The starting design is a 67-residue minibinder with three helices, and the prediction finds no reliable place for it on its target. That target is an RNA-directed RNA polymerase from Triparma laevis, or possibly one domain of it. All structures and binding outcomes here are computed, and none has been checked by experiment.

Target sequence: MGKKACRYAVNLVVVEIPEGVERIGDYAFDECINLNTVSFPTTLTYIVGGAFFCCSSLENVDLLHTNLQQLGDKAFVGCSKLKSMTIPDSIKTLGHNVFIDCSNLVPASIDISPWEDEDDEPPVDITSEVVAYLRDQQRIAAELTSKLTTDVTAPL

Starting binder: PETMLEAVRRYAERVRRGEKLSEEEIKEILREIARKGKREGYSNDVILIVLMALARFIATMRALNAQ

Computed backbone of the complex, before any changes:
Amino acid sequence: MGKKACRYAVNLVVVEIPEGVERIGDYAFDECINLNTVSFPTTLTYIVGGAFFCCSSLENVDLLHTNLQQLGDKAFVGCSKLKSMTIPDSIKTLGHNVFIDCSNLVPASIDISPWEDEDDEPPVDITSEVVAYLRDQQRIAAELTSKLTTDVTAPL
Amino acid sequence: PETMLEAVRRYAERVRRGEKLSEEEIKEILREIARKGKREGYSNDVILIVLMALARFIATMRALNAQ
């Protein structure tokens, strides 16, 4: 996925990433400010650093059906409208500062702005206990979501 | 002391059993879980994915219970 094409593609609203793609490259959708919806392939294993940097219109990210193992540094920095993300139980590591300025990922009343980490720290291993929690919640959410007319983006 | 994930499981089970929580109670629960995660040394990004998953579960249960 070419960074330059996405950087100048201000009208890009929907992206369907083809099956067989395993990596979304460094800053691939950097500043795609109108990007609202991305369909991820089941083959996806890595989202590399800055891939969705300043995708400020991105609202929902569904990674549940992927084989994702790693979210890279700053992958979703500045996704200020991002309010829903599913993360599969294949996840093993997170980079740093993945969700800086994602002010809508939890109810607005929870201030997480002082949670920024230093750049260049090593990736963080996600513990087996967190993975088990994510697995259980994703299984339950999938069963429950099939019964709804809307996504779980409803306000708390 | 109770860990972050023990608290998450406790609140998830209460919601699963049908306990109704006000908006204020939900916010307090999420803050408690975040403080426990920080005390245990989890990175902010790990804490955030745990909070997102719990908030999604609570919102889904509230939507189902409103039908």

Each round makes one or more substitutions in the best binder so far, called the parent, and is compared with that parent.

In round 1, A34E, V46F and L54V together are predicted to be detrimental to binding. They add an acid to helix 2 and resize two hydrophobic side chains on helix 3. Neither parent nor variant docks convincingly, so there are no contacts to explain the decline.

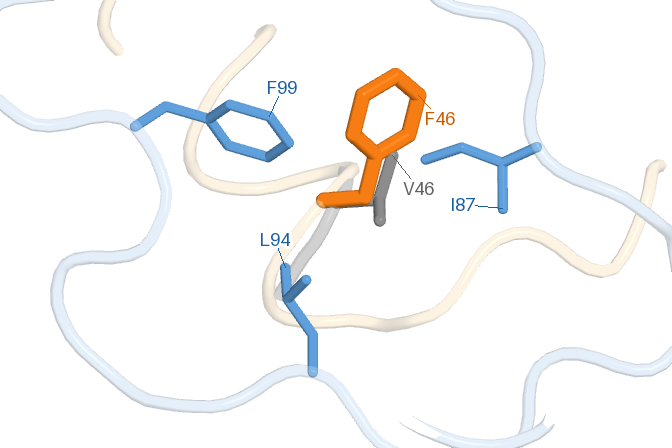
V46F near target I87, L94 and F99, with the old binder overlaid on the new pose, the old side chain in gray, the new one in orange and target residues in blue. In every panel, a dashed line is a polar contact in that particular model; the discussion ignores those that don't recur across predictions.

Following L64G in round 2, predicted binding is reduced. Glycine removes a hydrophobic side chain near the end of helix 3 and tends to loosen helices. Either effect could matter, but the binder's position remains too uncertain to say.

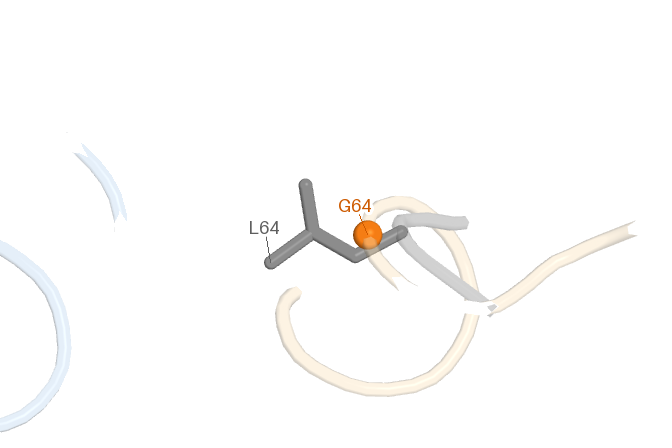
L64G, with the old binder overlaid on the new pose and no target residue close enough to draw.

For round 3, the expectation is that I49E weakens binding. A branched hydrocarbon on helix 3 becomes a carboxylate, which is costly to bury. That is only a possible reason, since neither design has a dependable interface to inspect.

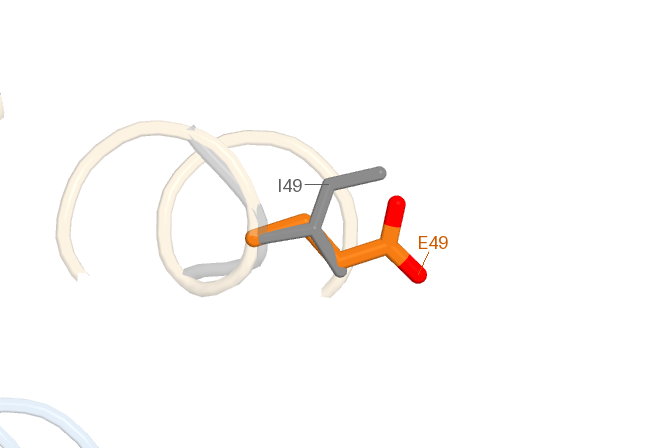
I49E, with the old binder overlaid on the new pose and no target residue within drawing range.

Round 4 tries V50F, which pushes predicted binding downward. This helix 3 position stays hydrophobic but gains a rigid ring that may be harder to accommodate. The docking is still unresolved, and the starting design remains the parent.

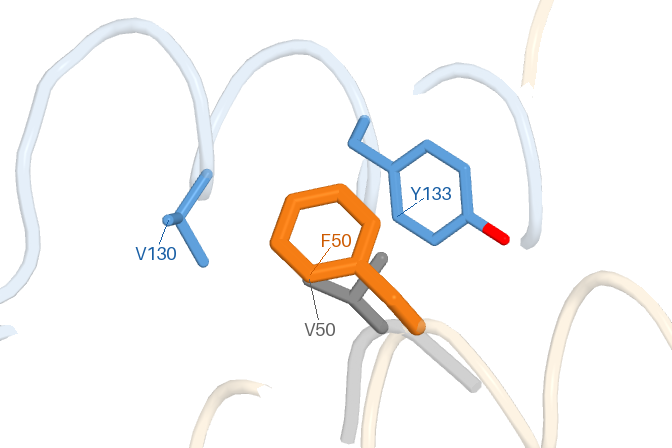
V50F beside target V130 and Y133.

Applied together in round 5, L48K, A53G and R56Q are predicted to be beneficial. The binder now takes a defined position, with helix 3 against the target. Binder K48 rests on target I112, a reminder that lysine has a long hydrocarbon stem beneath its charge. The backbone of G53 hydrogen-bonds to target Q137, while Q56 only grazes target K83, S84 and M85.

Losing the methyl group at 53 may let the helix approach more closely, and losing arginine at 56 may ease repulsion from target K83. The substitutions arrive together, so none can take the credit alone. All three carry forward in the new parent.

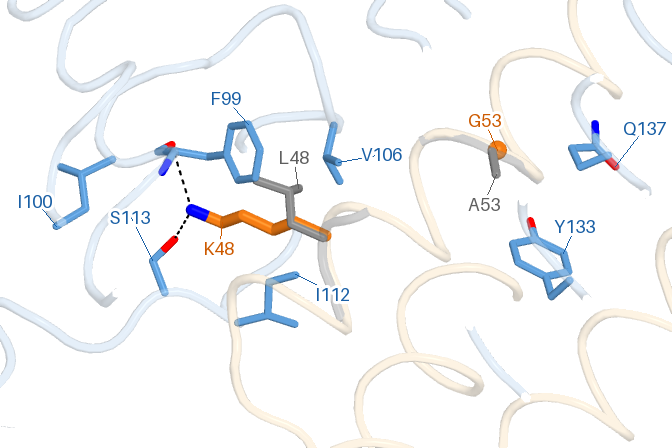
L48K and A53G, with target residues including F99, I112, Y133 and Q137.

Following D45Y, L54M and F57T in round 6, predicted binding is greatly reduced. In the parent, D45 lies against target V98 and F99 and hydrogen-bonds to the backbone of target N97, V98 and F99. The backbone of binder L54 bonds to target Y133, and F57 covers target I140 and L144. The variant has no well-defined placement. Losing the carboxylate at 45 or the ring at 57 could plausibly do that, but this round cannot separate the effects.

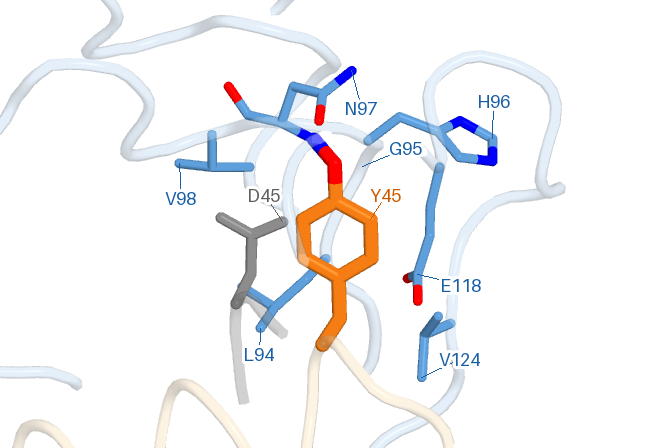
D45Y with target L94 through V98, E118 and V124.

In round 7, the prediction is that A34V, Y42K and D45A weaken binding. Beforehand, A34 just brushes target I112, and Y42, in a binder loop, leans on target V130. Afterward the docking is uncertain. Alanine cannot reproduce the side-chain hydrogen bonds of D45, and lysine is a poor stand-in for an aromatic face, so either may contribute.

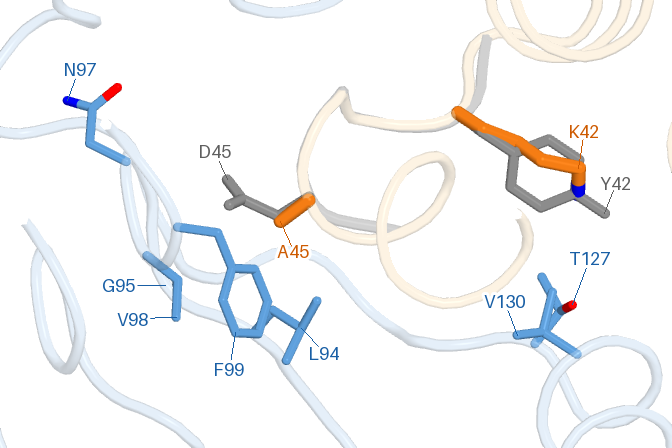
D45A and Y42K overlaid on the parent's pose, near target N97, V98, F99, T127 and V130.

Round 8 makes the single substitution D45N, which pushes modelled binding downward. Asparagine is almost the same size as aspartate, yet the binder no longer settles against the target's N97–F99 loop. Aspartate is charged and accepts hydrogen bonds at both oxygens, whereas asparagine is neutral and swaps one acceptor for a donor. The likely lesson is that this stretch of target backbone prefers a carboxylate.

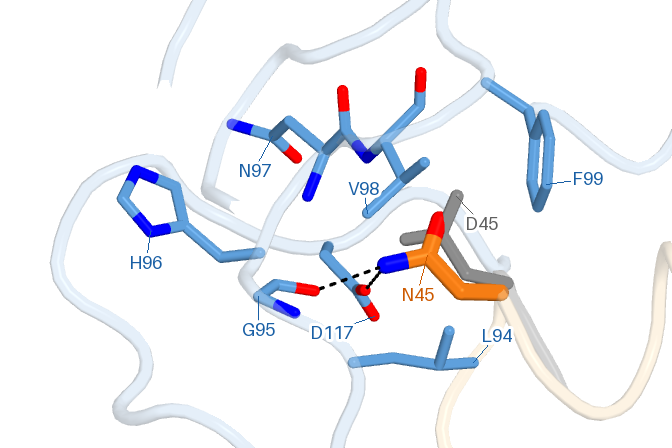
D45N with target L94 through F99 and D117.

Applied to the parent in round 9, E23S is predicted to be strongly detrimental. E23 sits on helix 2 and has no consistent contact with the target, but the variant loses its defined position anyway. The contacts do not explain this, though a change in helix stability or overall charge might.

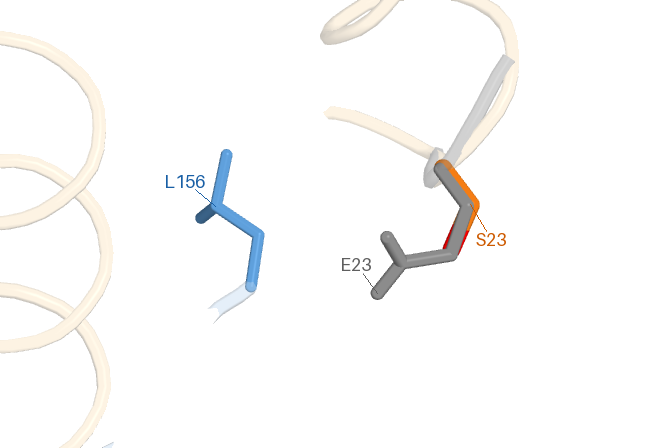
E23S overlaid on the parent's pose, with target L156.

Following K27Y in round 10, computed binding is reduced. The parent's lysine, also on helix 2, only skims target S109 and I110, and the tyrosine variant cannot be placed reliably. A flexible chain may suit this spot better than a bulky ring, although so light a contact is thin evidence.

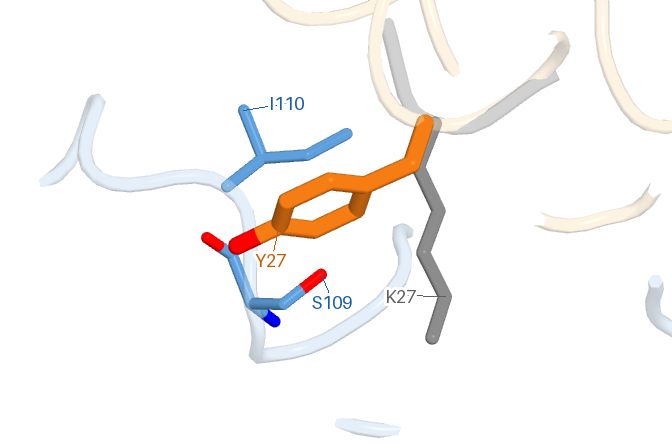
K27Y overlaid on the parent's pose, beside target S109 and I110.

For round 11, the expectation is that K38M, I49M and T60W weaken binding. In the parent, K38 has no lasting partner, I49 nestles among target I87, L94, F99 and L134, and T60 meets target L144. No clear interface survives the change. Methionine may fill the hydrophobic cluster less snugly than isoleucine, or tryptophan may be too large at 60, but neither idea is tested alone.

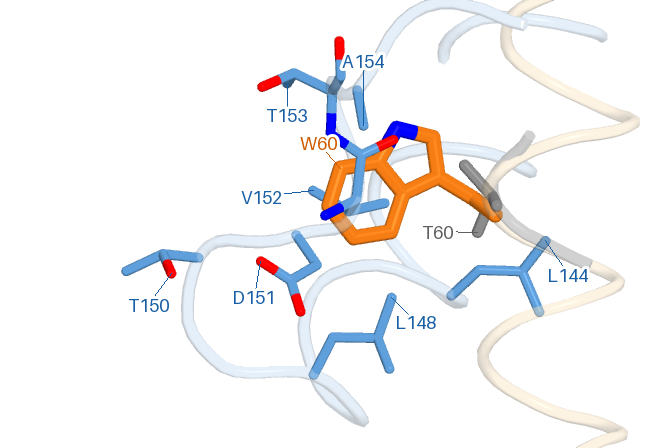
T60W overlaid on the parent's pose, with target L144, L148 and T150 through A154.

Round 12 tries L5Q, which pushes predicted binding sharply downward. L5 reaches from helix 1 to lie against target E129, V130 and Y133, and with glutamine there the binder has no settled placement. A polar amide is probably a poor match for the valine and aromatic ring that leucine covers. Helix 1 thus appears to support the interface too.

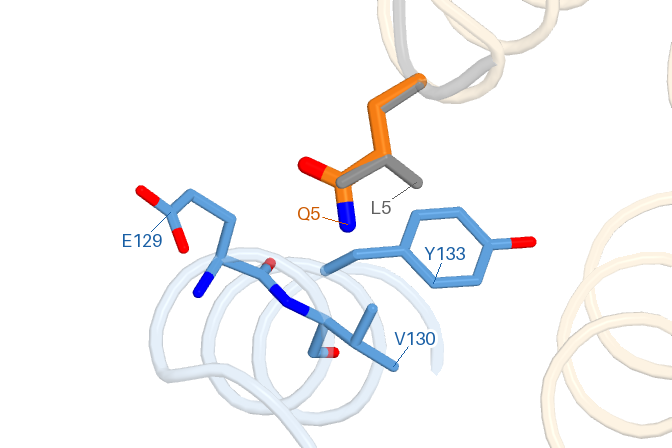
L5Q overlaid on the parent's pose, beside target E129, V130 and Y133.

Applied alone in round 13, D45Y is predicted to be highly detrimental. The carboxylate that bonds to the backbone of target N97, V98 and F99 gives way to a large neutral ring, and the docking again becomes unreliable. This substitution is therefore enough for a large loss without its round 6 companions. It also fares worse than asparagine, which suggests that crowding compounds the missing charge.

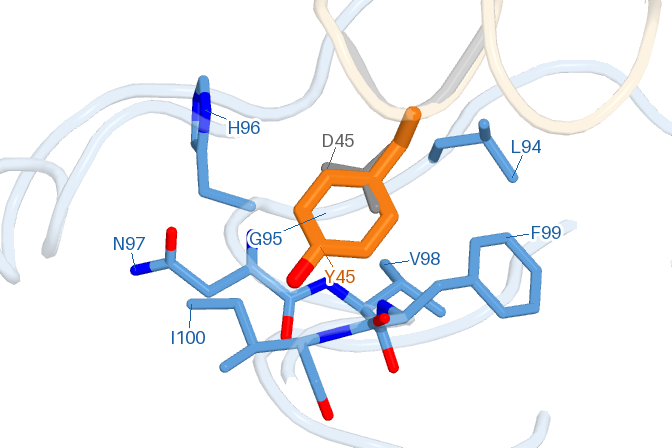
D45Y overlaid on the parent's pose, with target L94 through I100.

Following K20E in round 14, predicted binding is greatly enhanced. Position 20 lies in the loop between helices 1 and 2, where neither lysine nor glutamate keeps in touch with the target. The contacts change elsewhere. Binder G41 gains a backbone-to-backbone hydrogen bond with target V124, and Y42 settles against target V124 and T127. Meanwhile, S43 stops packing against target V124, and I49 leaves target L94.

No direct contact explains the gain. The charge reversal might alter the loop's preferred shape or the long-range attraction between the proteins. A benefit from negative charge in this region would also fit the E23S result, but that remains an inference. K20E joins the parent.

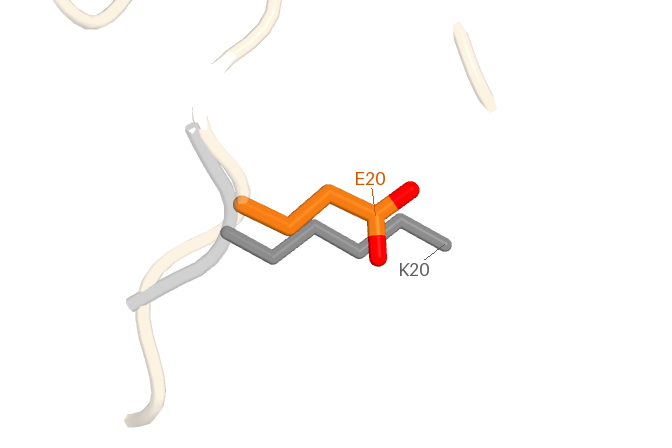
K20E, with no target residue close enough to draw.

In round 15, the prediction is that Q56F weakens binding considerably. In the current parent, Q56 hydrogen-bonds to the backbone of target K83. Phenylalanine cannot make that bond and lies against target A141 instead. Binder I49 regains target L94, but V46 loses target I126 and M52 loses target S84. The ring seems to give up a useful polar contact while nudging helix 3 out of its fit.

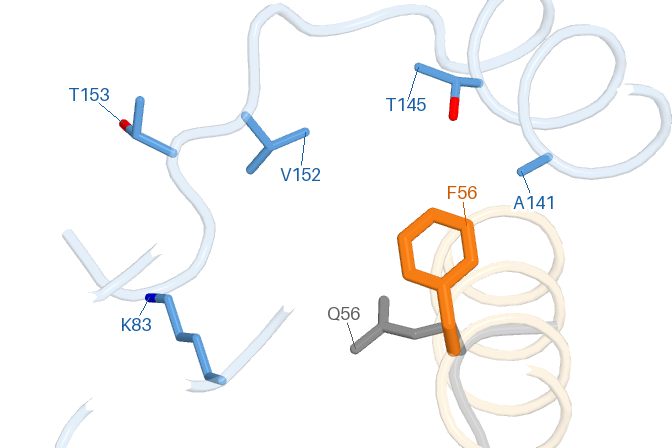
Q56F with target K83, A141, T145, V152 and T153.

Round 16 tries T60I, which pushes predicted binding upward. Threonine touches target L144, whereas isoleucine reaches target A141 and V152 as well, although neighboring binder M61 loses its contact with L144. Trading a hydroxyl for a little more hydrocarbon plausibly suits this nonpolar patch. Tryptophan here was part of an unfavorable set in round 11, so still more bulk need not help. T60I is carried forward.

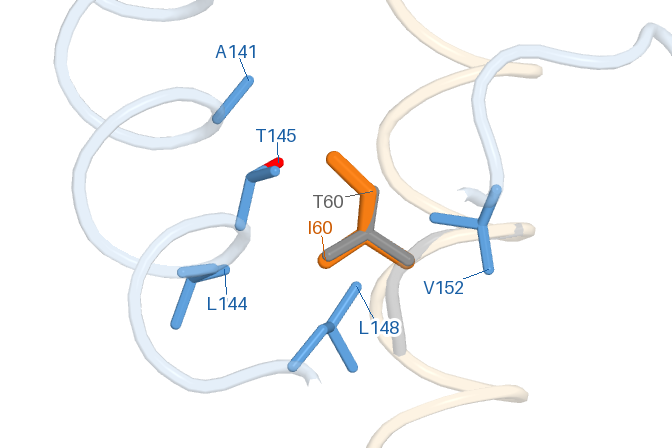
T60I among target A141, L144, T145, L148 and V152.

Applied together in round 17, I26V, K48P and L54F are predicted to be detrimental. The shorter V26 loses touch with target L156. P48 keeps the contact with target I112 and packs against target F99 and V106, but gives up lysine's hydrogen bond to the F99 backbone. F54 retains the backbone bond to target Y133.

Elsewhere, binder S43, D45 and I49 gain packing with target V124, H96 and L94, respectively. Binder K27 loses target S109, and both G41 and Y42 lose their hold on target V124. Proline inside helix 3 is a natural suspect, since it interrupts helical hydrogen bonding, but its effect is not isolated. The parent stands.

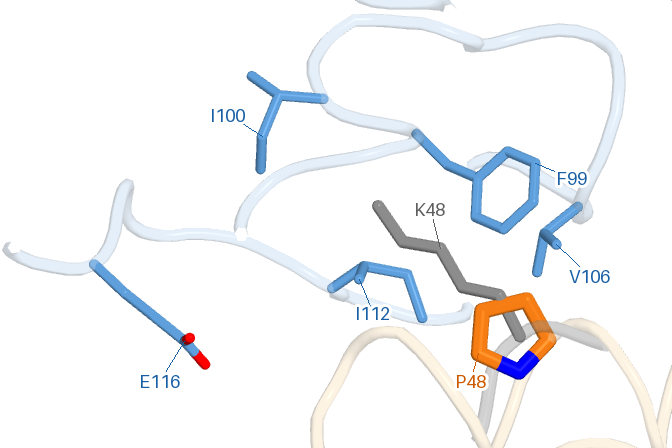
K48P with target F99, I100, V106, I112 and E116.

The best design overall comes from round 16 and carries K20E, L48K, A53G, R56Q and T60I. It has a confidently modelled interface and is predicted to bind far better than the start.

Final binder: PETMLEAVRRYAERVRRGEELSEEEIKEILREIARKGKREGYSNDVIKIVLMGLAQFIAIMRALNAQ

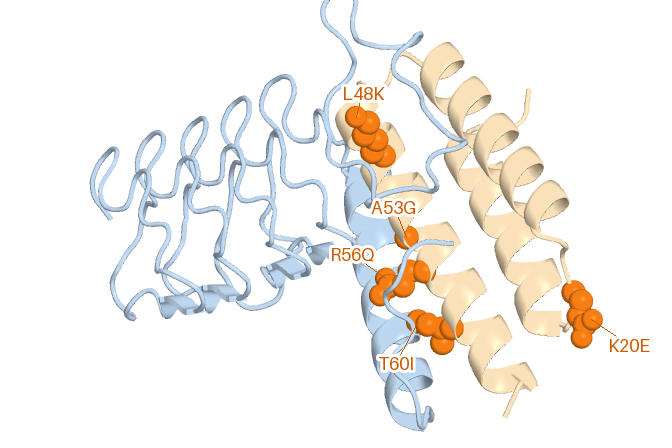
The whole final complex, with the target in pale blue, the binder in pale orange and side chains that differ from the start as orange spheres.

The predictions favor a binder that lays helix 3 along the target, with polar side chains where the target offers backbone. The clearest preference is for aspartate at 45, facing the target's N97–F99 loop. Lysine at 48 bonds to the same loop, while glutamine at 56 bonds to target K83 earlier on and to target Q137 in the final model. Glycine at 53 also meets Q137 through its backbone, though neither G53 nor K48 is tested alone.

Around these, the predictions favor nonpolar side chains of moderate size, especially leucine at 5 against target V130 and Y133, and isoleucine at 60 against target A141, L144 and V152. Binder Y42, I49 and F57 add packing, with less direct evidence for each. Away from the interface, glutamate is preferred at 20 and 23, for reasons the contacts leave open. The changes predicted to be worth avoiding are removing the carboxylate at 45, making position 5 polar, and putting aromatic rings at 27, 50 or 56. Proline at 48 and tryptophan at 60 also deserve caution, although each appears only alongside other substitutions.